# Reading mutations at a nanobody interface with flavin reductase

The starting design was a 126-residue nanobody (VHH) set against a mostly helical surface of flavin reductase from a Micromonospora species. The target sequence may represent one domain of the protein.

Target sequence: MPRYRPHVAARPSWRCRVCGAAWPCSPARLALLGEYRENRTGLLIYLGTLMYEATVDLAELNGQVVPDGLADRFLNWARAR

Starting nanobody: DVQLVESGGGLVQAGGSLRLSCAASGFTFSRSTMYWGRQAPGKGREWVSGITPGGLVTAYASSVKGRFTISRDNAKNTLYLQMNNLKPEDTALYYCVKDKDRAGHPEELSDETAYWGQGTQVTVSS

This is the structural model for those sequences.
């Protein structure tokens, strides 16, 4: 069975399919912290892999310009936890 | 066709160092999350370390953290594992691992979720 994470990113926009906010939205962050409570290392690999995918998608949407702040958006909120 | 060829294994005394290499071909290496896995005698395969495509995020199993360093050279399509302060319990067949379509779940790596090389043997004597 898939995990219960309804707040997932749409590609290529990387907006949440449920709330429309930039993914990972607040509900997605909380769900991920809970799911990876005992595996923060795995969470960081997952988010880093997704950040790279998002970098490619978002650059294509923005005329090959990579948005800034992707590390804060995808990774840095998870590192301190 | 994905090919992963490990090298650099050998016999080493406890406290010693080895550097493993993995030559990758048949896919876009620079876009792939890569891992090292290992299998000790009589045990199942376990993940050891992982690195994201840009190299920004690295990860280690608790048993090797602080002693092993994963790195990659995307220009040479090569994955590395620097192993320092080796212990007899590090004795294992070490595998280069490419994730198929799943991200961030190194504990779920299997023949169905990843491509595995043939492995390079590391033997640590006391």
């Amino acid at each position: 069975m898939p995990r219960y994470r309804p707040h997932v990113a749409a590609r290529p926009s990387w907006r949440c399919r449920v709330c429309g906010a930039a993914w990972p939205c607040s509900p997605a962050r909380l769900a991920l912290l809970g799911e990876y409570r005992e595996n923060r290392t795995g969470l960081l690999i997952y988010l880093g892999t997704l950040m790279y995918e998002a970098t490619v998608d978002l650059a294509e949407l923005n005329g090959q310009v990579v948005p800034d702040g992707l590390a804060d958006r995808f990774l840095n909120w998870a590192r301190a936890r | 066709d994905v090919q992963l060829v490990e090298s650099g294994g050998g016999l080493v005394q406890a406290g010693g160092s080895l550097r493993l290499s993995c030559a990758a071909s048949g896919f876009t290496f620079s876009r792939s999350t890569m891992y090292w896995g290992r299998q000790a005698p009589g045990k199942g395969r376990e993940w050891v370390s992982g690195i994201t495509p840009g190299g920004l995020v690295t990860a280690y199993a608790s048993s090797v953290k602080g002693r092993f360093t994963i790195s990659r050279d995307n220009a040479k399509n090569t994955l590395y594992l620097q192993m320092n302060n080796l212990k007899p319990e590090d004795t294992a067949l070490y595998y280069c691992v490419k994730d198929k379509d799943r991200a961030g779940h190194p504990e779920e790596l299997s023949d169905e979720t990843a491509y595995w090389g043939q492995g390079t043997q590391v033997t640590v004597s006391s």

Residues are numbered sequentially along each chain, not by an antibody scheme. Nothing here was measured: all structures and binding effects are computational predictions.

The nanobody's Y35 in CDR1 and T52, V57 and A59 in CDR2 gathered around target I45, with framework W47 against target T41. Further along, binder T33 hydrogen-bonded to target T49, while binder R31 and P53 rested against target Y52. From CDR3, H105 and E107 hydrogen-bonded to target Y36 and N39, respectively, and E108 formed a salt bridge with target R3.

Each mutant was built from and compared with the reference, meaning the best design up to that point. All mutations were in the nanobody.

## 1. T52L

T52L was a far poorer predicted binder than the starting design. In CDR2, the threonine had nestled against target I45 and G48, but with leucine the nanobody could not be placed reliably. A helical glycine lets a partner come very close to the backbone, so the longer side chain may have lacked room.

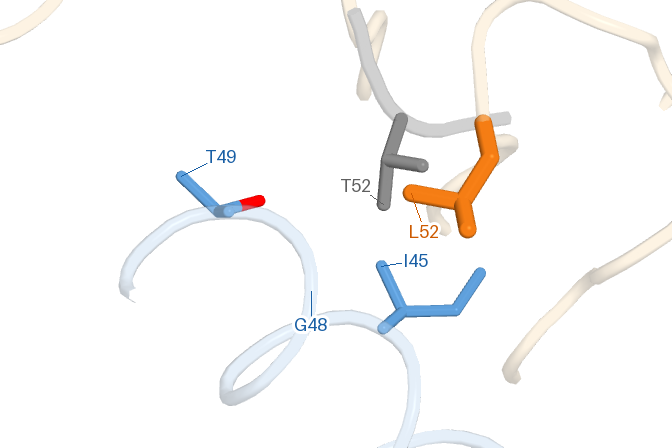
T52L beside target I45, G48 and T49, with the old side chain gray, the new one orange and target residues blue. Each close-up shows one of several predicted models, with close polar atoms joined by dashes; the description keeps to bonds found in a majority of the models.

## 2. S30G/Y35G/T52S

With S30G/Y35G/T52S, the modelled interaction became much weaker. Binder S30 had only grazed target Y52, whereas Y35 and T52 had both leaned on target I45. No dependable pose emerged. Trimming both side chains plausibly left the isoleucine poorly covered, although the three effects could not be separated.

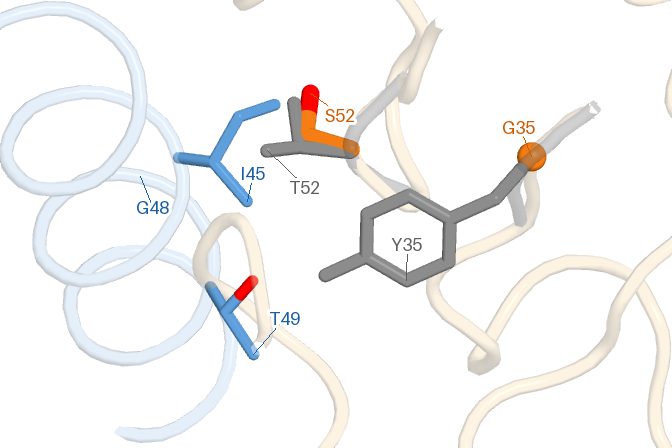
T52S and Y35G laid onto the reference pose, with target I45, G48 and T49.

## 3. S30F

S30F left predicted binding about the same, and the reference stayed. Like the serine, the phenylalanine in CDR1 only brushed target Y52, and neighbouring binder R31 lost its contact with that ring. An aromatic side chain apparently offered little at this edge of the interface.

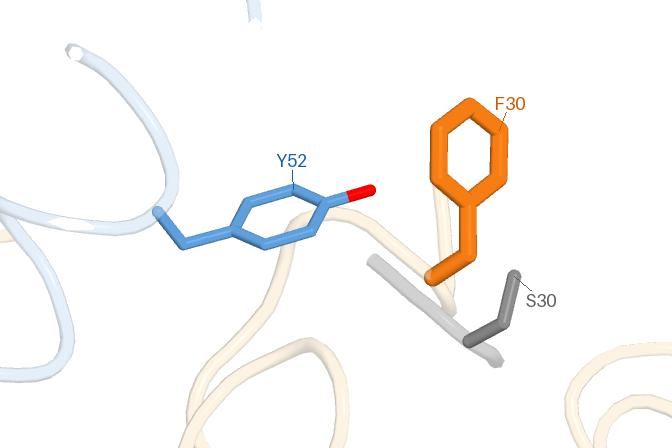
S30F near target Y52.

## 4. G50F/T52R/G104R

G50F/T52R/G104R made a much poorer predicted binder. Binder G50 had lain just within reach of target I45, T52 against I45 and G48, and G104 loosely beside Y36, G42, I45 and Y46. The mutant had no trustworthy placement. Crowding of the target helix was a possible cause, but no single mutation could be blamed.

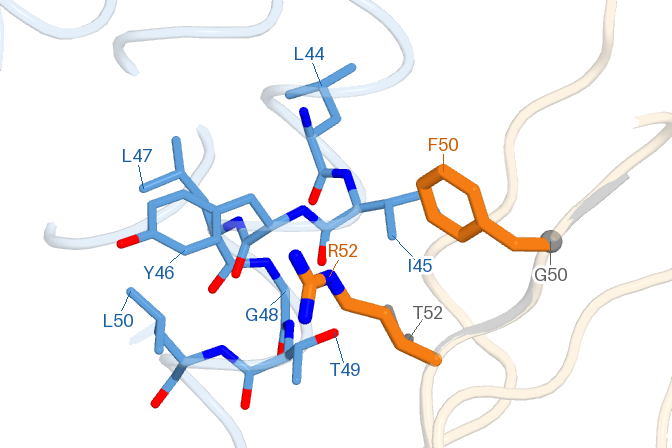
T52R and G50F superimposed on the reference pose, with target residues L44 through L50.

## 5. R31F

The modelled interaction weakened with R31F. This CDR1 arginine had lain against target Y52, and the phenylalanine mutant gave no reliable pose. Arginine can rest its flat, charged end on an aromatic ring while staying exposed to water, an arrangement that phenylalanine may have been unable to replace.

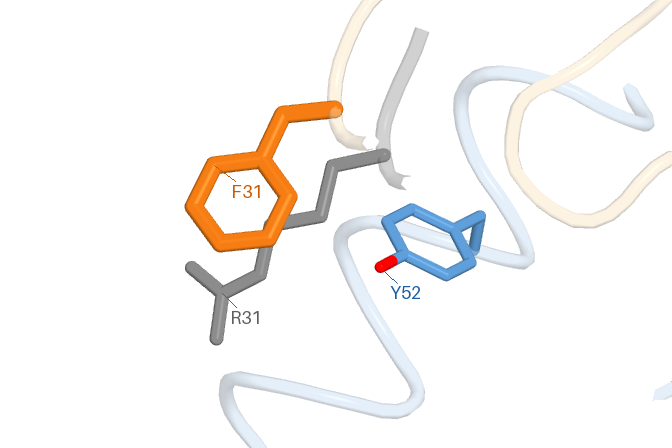
R31F next to target Y52.

## 6. P106D

Predicted binding fell sharply with P106D. The CDR3 proline had sat against target G42, and with aspartate the pose became uncertain. A glycine on a helix has no side chain to pair with a charge, so this spot probably suited a nonpolar residue better.

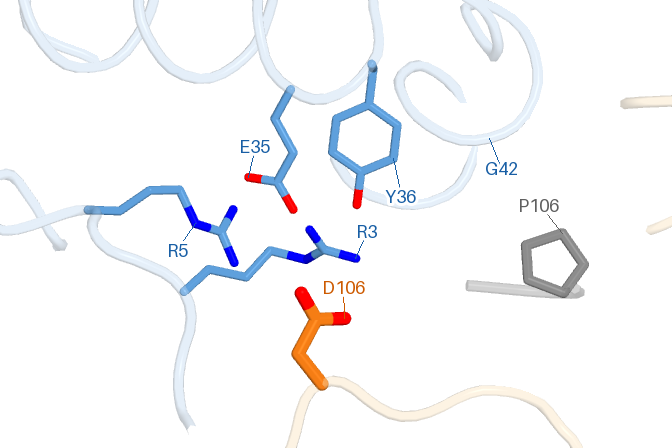
P106D overlaid on the reference pose, with target G42, E35, Y36, R3 and R5.

## 7. G104R

G104R on its own was a better predicted binder and became the reference. Where the CDR3 glycine had made only glancing contacts, arginine formed a salt bridge with target E35 and a backbone hydrogen bond with target Y36. It also lay along target Y46 and hydrogen-bonded to it. Binder H105 gave up its hydrogen bond to Y36 but gained contact with E35.

Arginine's length and positive tip seemed well matched to a site combining aromatic rings with an acid. The result also suggested that mutant 4 had suffered from its CDR2 mutations, a reminder that a useful change can be hidden by its companions.

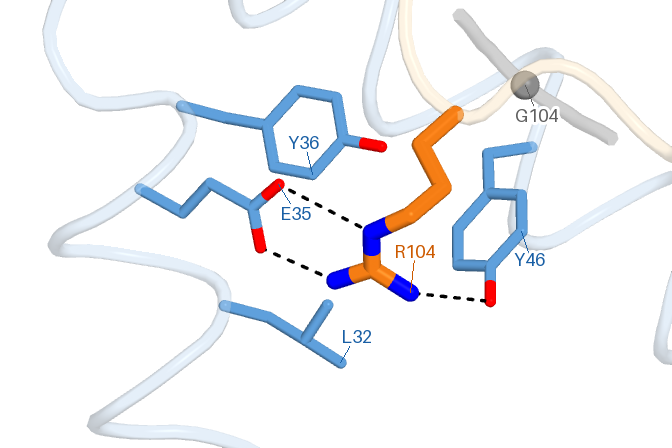
G104R with target L32, E35, Y36 and Y46, the earlier binder laid onto the new pose.

## 8. R102H

R102H made no appreciable difference to the modelled interaction and was not carried forward. The CDR3 arginine had been close to the like charge of target R11. Histidine instead settled against target T49 and L50 and hydrogen-bonded to E53. The exchange looked favorable, and the contacts did not explain why it brought no gain.

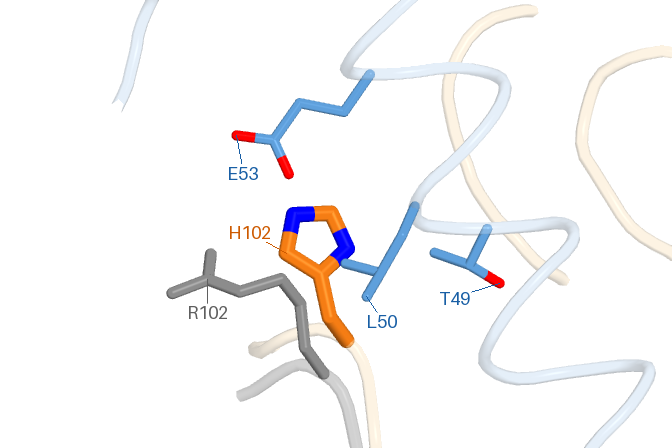
R102H with target T49, L50 and E53.

## 9. S30Y/G54E/V57G

S30Y/G54E/V57G greatly weakened the modelled interaction. Binder S30 and G54 had only skimmed target Y52, but V57 in CDR2 had covered a hydrophobic patch of target L44, I45 and L75. The mutant could not be positioned with confidence. Loss of the valine was a plausible cause, though replacing G54 might also have strained the loop.

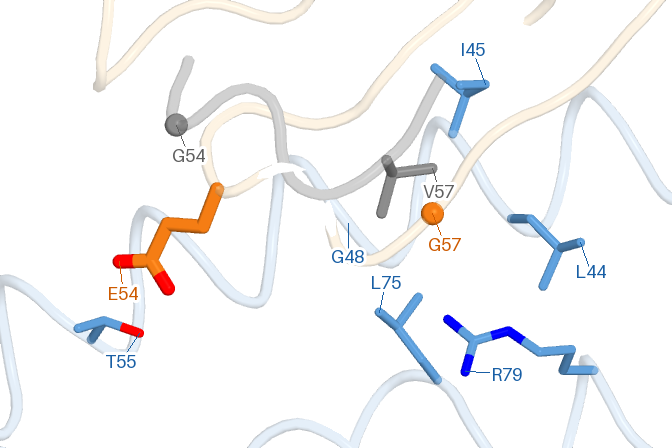
V57G and G54E with target L44, I45, G48, T55, L75 and R79.

## 10. L56Y

L56Y strengthened the modelled interaction and joined G104R in the reference. The CDR2 leucine had contacted target M51, and tyrosine kept that contact while extending to target Y52. Its broad ring probably covered this methionine and aromatic surface more fully. Elsewhere, binder T52 reached target T49, and binder H105 gained a hydrogen bond to target N39 while losing its contact with E35.

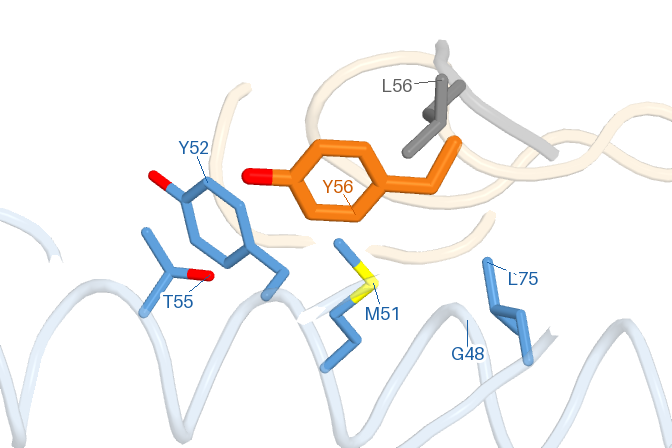
L56Y among target G48, M51, Y52, T55 and L75.

## 11. Y35S/V57T/R102L

The Y35S/V57T/R102L mutant was a far poorer predicted binder. Binder Y35 and V57 had both touched target I45, with V57 also reaching L44 and L75, while R102 had no consistent partner in this reference. No reliable pose was found. Serine removed a ring and threonine brought a hydroxyl to a greasy patch, so either could have undermined the hydrophobic core.

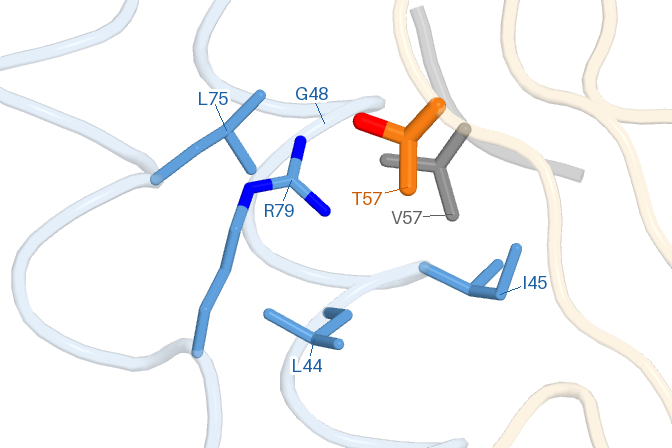
V57T with target L44, I45, G48, L75 and R79.

## 12. A59L/H105Y/E107Y

A59L/H105Y/E107Y led to a much weaker modelled interaction. In CDR2, L59 touched target T41 as well as the alanine's partner, I45. In CDR3, Y105 rested against target N39 but lost the histidine's hydrogen bond to it and its contact with Y36. Y107 lost the glutamate's hydrogen bond to N39 and found no lasting replacement.

The whole pose shifted, separating binder Y35, W47 and T52 from target I45, T41 and T49, respectively. Together, the bulkier residues appeared to cost more across the interface than they added locally.

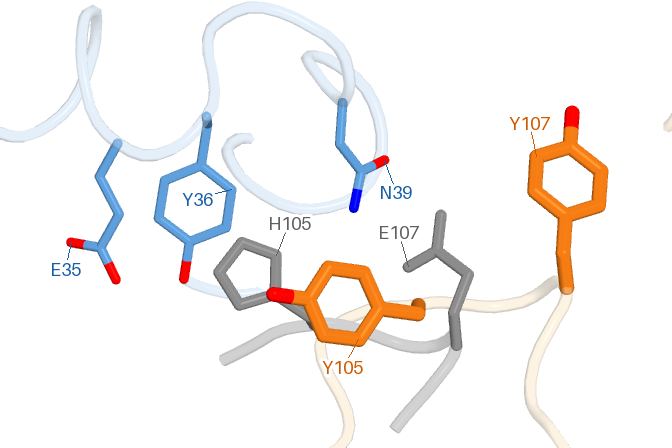
H105Y and E107Y with target E35, Y36 and N39.

## 13. T52V/Y56L/R104G

T52V/Y56L/R104G was a poorer predicted binder. Binder V52 retained target I45 and G48 but not T49, and L56 touched target M51 and L75 but not Y52. G104 lacked the arginine's salt bridge and hydrogen bonds. Binder P53 gained target T49, while V57 lost I45 and P106 lost G42.

Reversing both earlier gains could account for the decline, leaving the effect of T52V unresolved. Unlike the other replacements at that position, valine came with a defined pose, perhaps because it shares threonine's compact, branched shape.

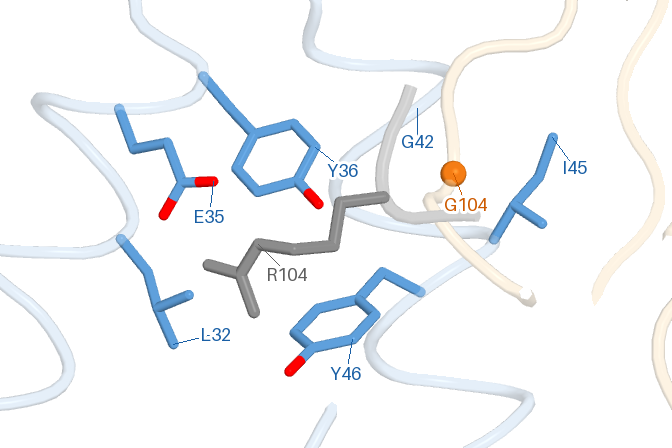
R104G with target L32, E35, Y36, G42, I45 and Y46.

## 14. P53M/R102K/R104L

Predicted binding dropped steeply with P53M/R102K/R104L. Binder P53 had lain against target Y52, R102 had lacked a regular partner, and R104 had engaged target E35, Y36 and Y46. The mutant's placement was uncertain. Leucine could not reproduce the arginine's salt bridge, and removing the proline may have loosened CDR2, but neither effect was isolated.

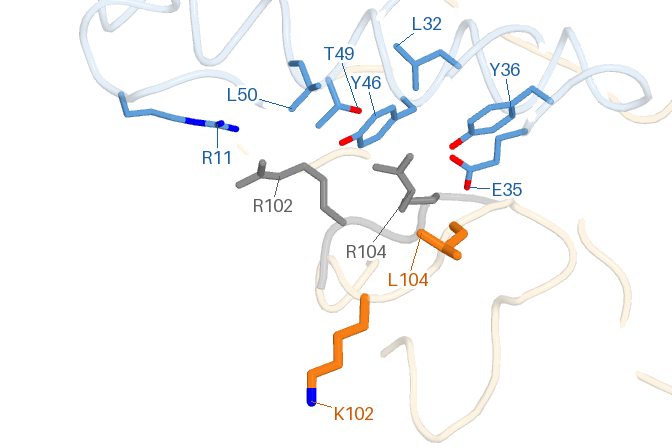
R104L and R102K laid onto the reference pose, with target R11, L32, E35, Y36, Y46, T49 and L50.

## 15. I51T/R102H/P106I

I51T/R102H/P106I was a better predicted binder, and all three mutations entered the reference. Position 51 in CDR2 had no persistent target contact before or after. H102 met target T49 and L50, where the arginine had made no steady contact, and I106 kept the proline's contact with target G42 while adding I45. Binder Y56 gained a hydrogen bond to target T55, and H105 lost its bond to N39.

Wider nonpolar coverage at position 106 would fit the earlier result with aspartate. However, R102H had been neutral alone in an earlier reference and the other two were never tested singly, so the credit belonged to the combination.

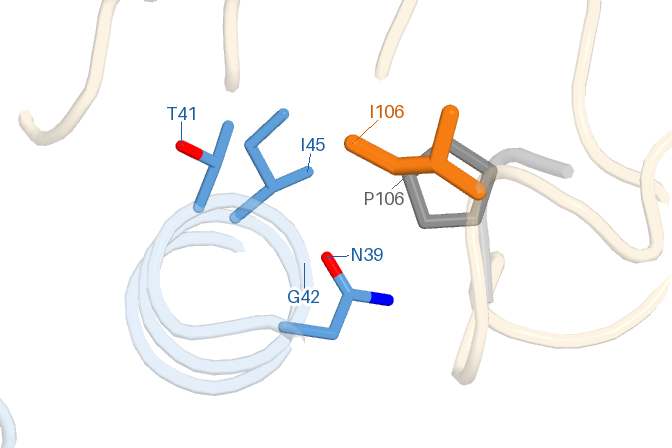
P106I with target N39, T41, G42 and I45.

## 16. Y35L/H102I/A103Y

With Y35L/H102I/A103Y, the modelled interaction was weaker, and the reference stayed. Binder L35 no longer held the tyrosine's contact with target I45. In CDR3, I102 touched target T49 and L50 just as histidine had, and Y103, like alanine, only grazed target Y46. The lost I45 contact was the most visible explanation, though it was not tested separately.

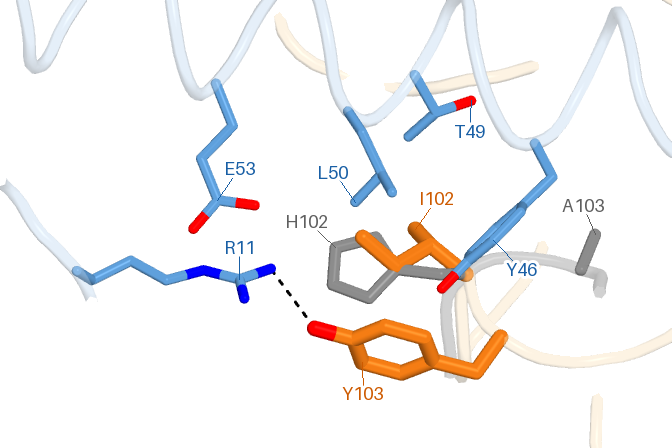
H102I and A103Y with target R11, Y46, T49, L50 and E53.

## The final design and what the predictions favor

The best design was mutant 15, carrying I51T/L56Y/R102H/G104R/P106I. It was a far better predicted binder than the starting nanobody, with a confidently modelled interface.

Final nanobody: DVQLVESGGGLVQAGGSLRLSCAASGFTFSRSTMYWGRQAPGKGREWVSGTTPGGYVTAYASSVKGRFTISRDNAKNTLYLQMNNLKPEDTALYYCVKDKDHARHIEELSDETAYWGQGTQVTVSS

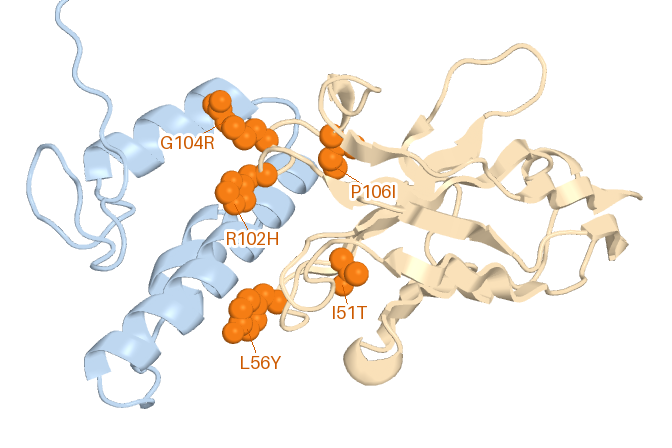
The final complex, with the target pale blue, the binder pale orange and side chains that differ from the start as orange spheres.

The predictions favored close, largely nonpolar coverage of target I45 and its neighbours. Binder Y35, W47, T52, V57, A59 and I106 supplied it, with a compact residue at 52 facing target G48 and a nonpolar one at 106 facing target G42. Further along the helix, binder T33 hydrogen-bonded to target T49, H102 covered T49 and L50, and R31 and P53 flanked target Y52.

The clearest individual preferences were for arginine at binder position 104, pairing with target E35 beside Y36 and Y46, and tyrosine at 56, spanning target M51 and Y52. Polar binder residues H105 and E107 completed the rim, with final hydrogen bonds to target E35 and N39, respectively.

The predictions argued against leucine at binder position 52, phenylalanine at 31 and aspartate at 106. On evidence from combined mutants only, they also discouraged shrinking Y35, making V57 smaller or polar, and enlarging 59, 105 and 107 together. Larger side chains were favored where they reached a chemically matching surface and left the fit around target I45 intact.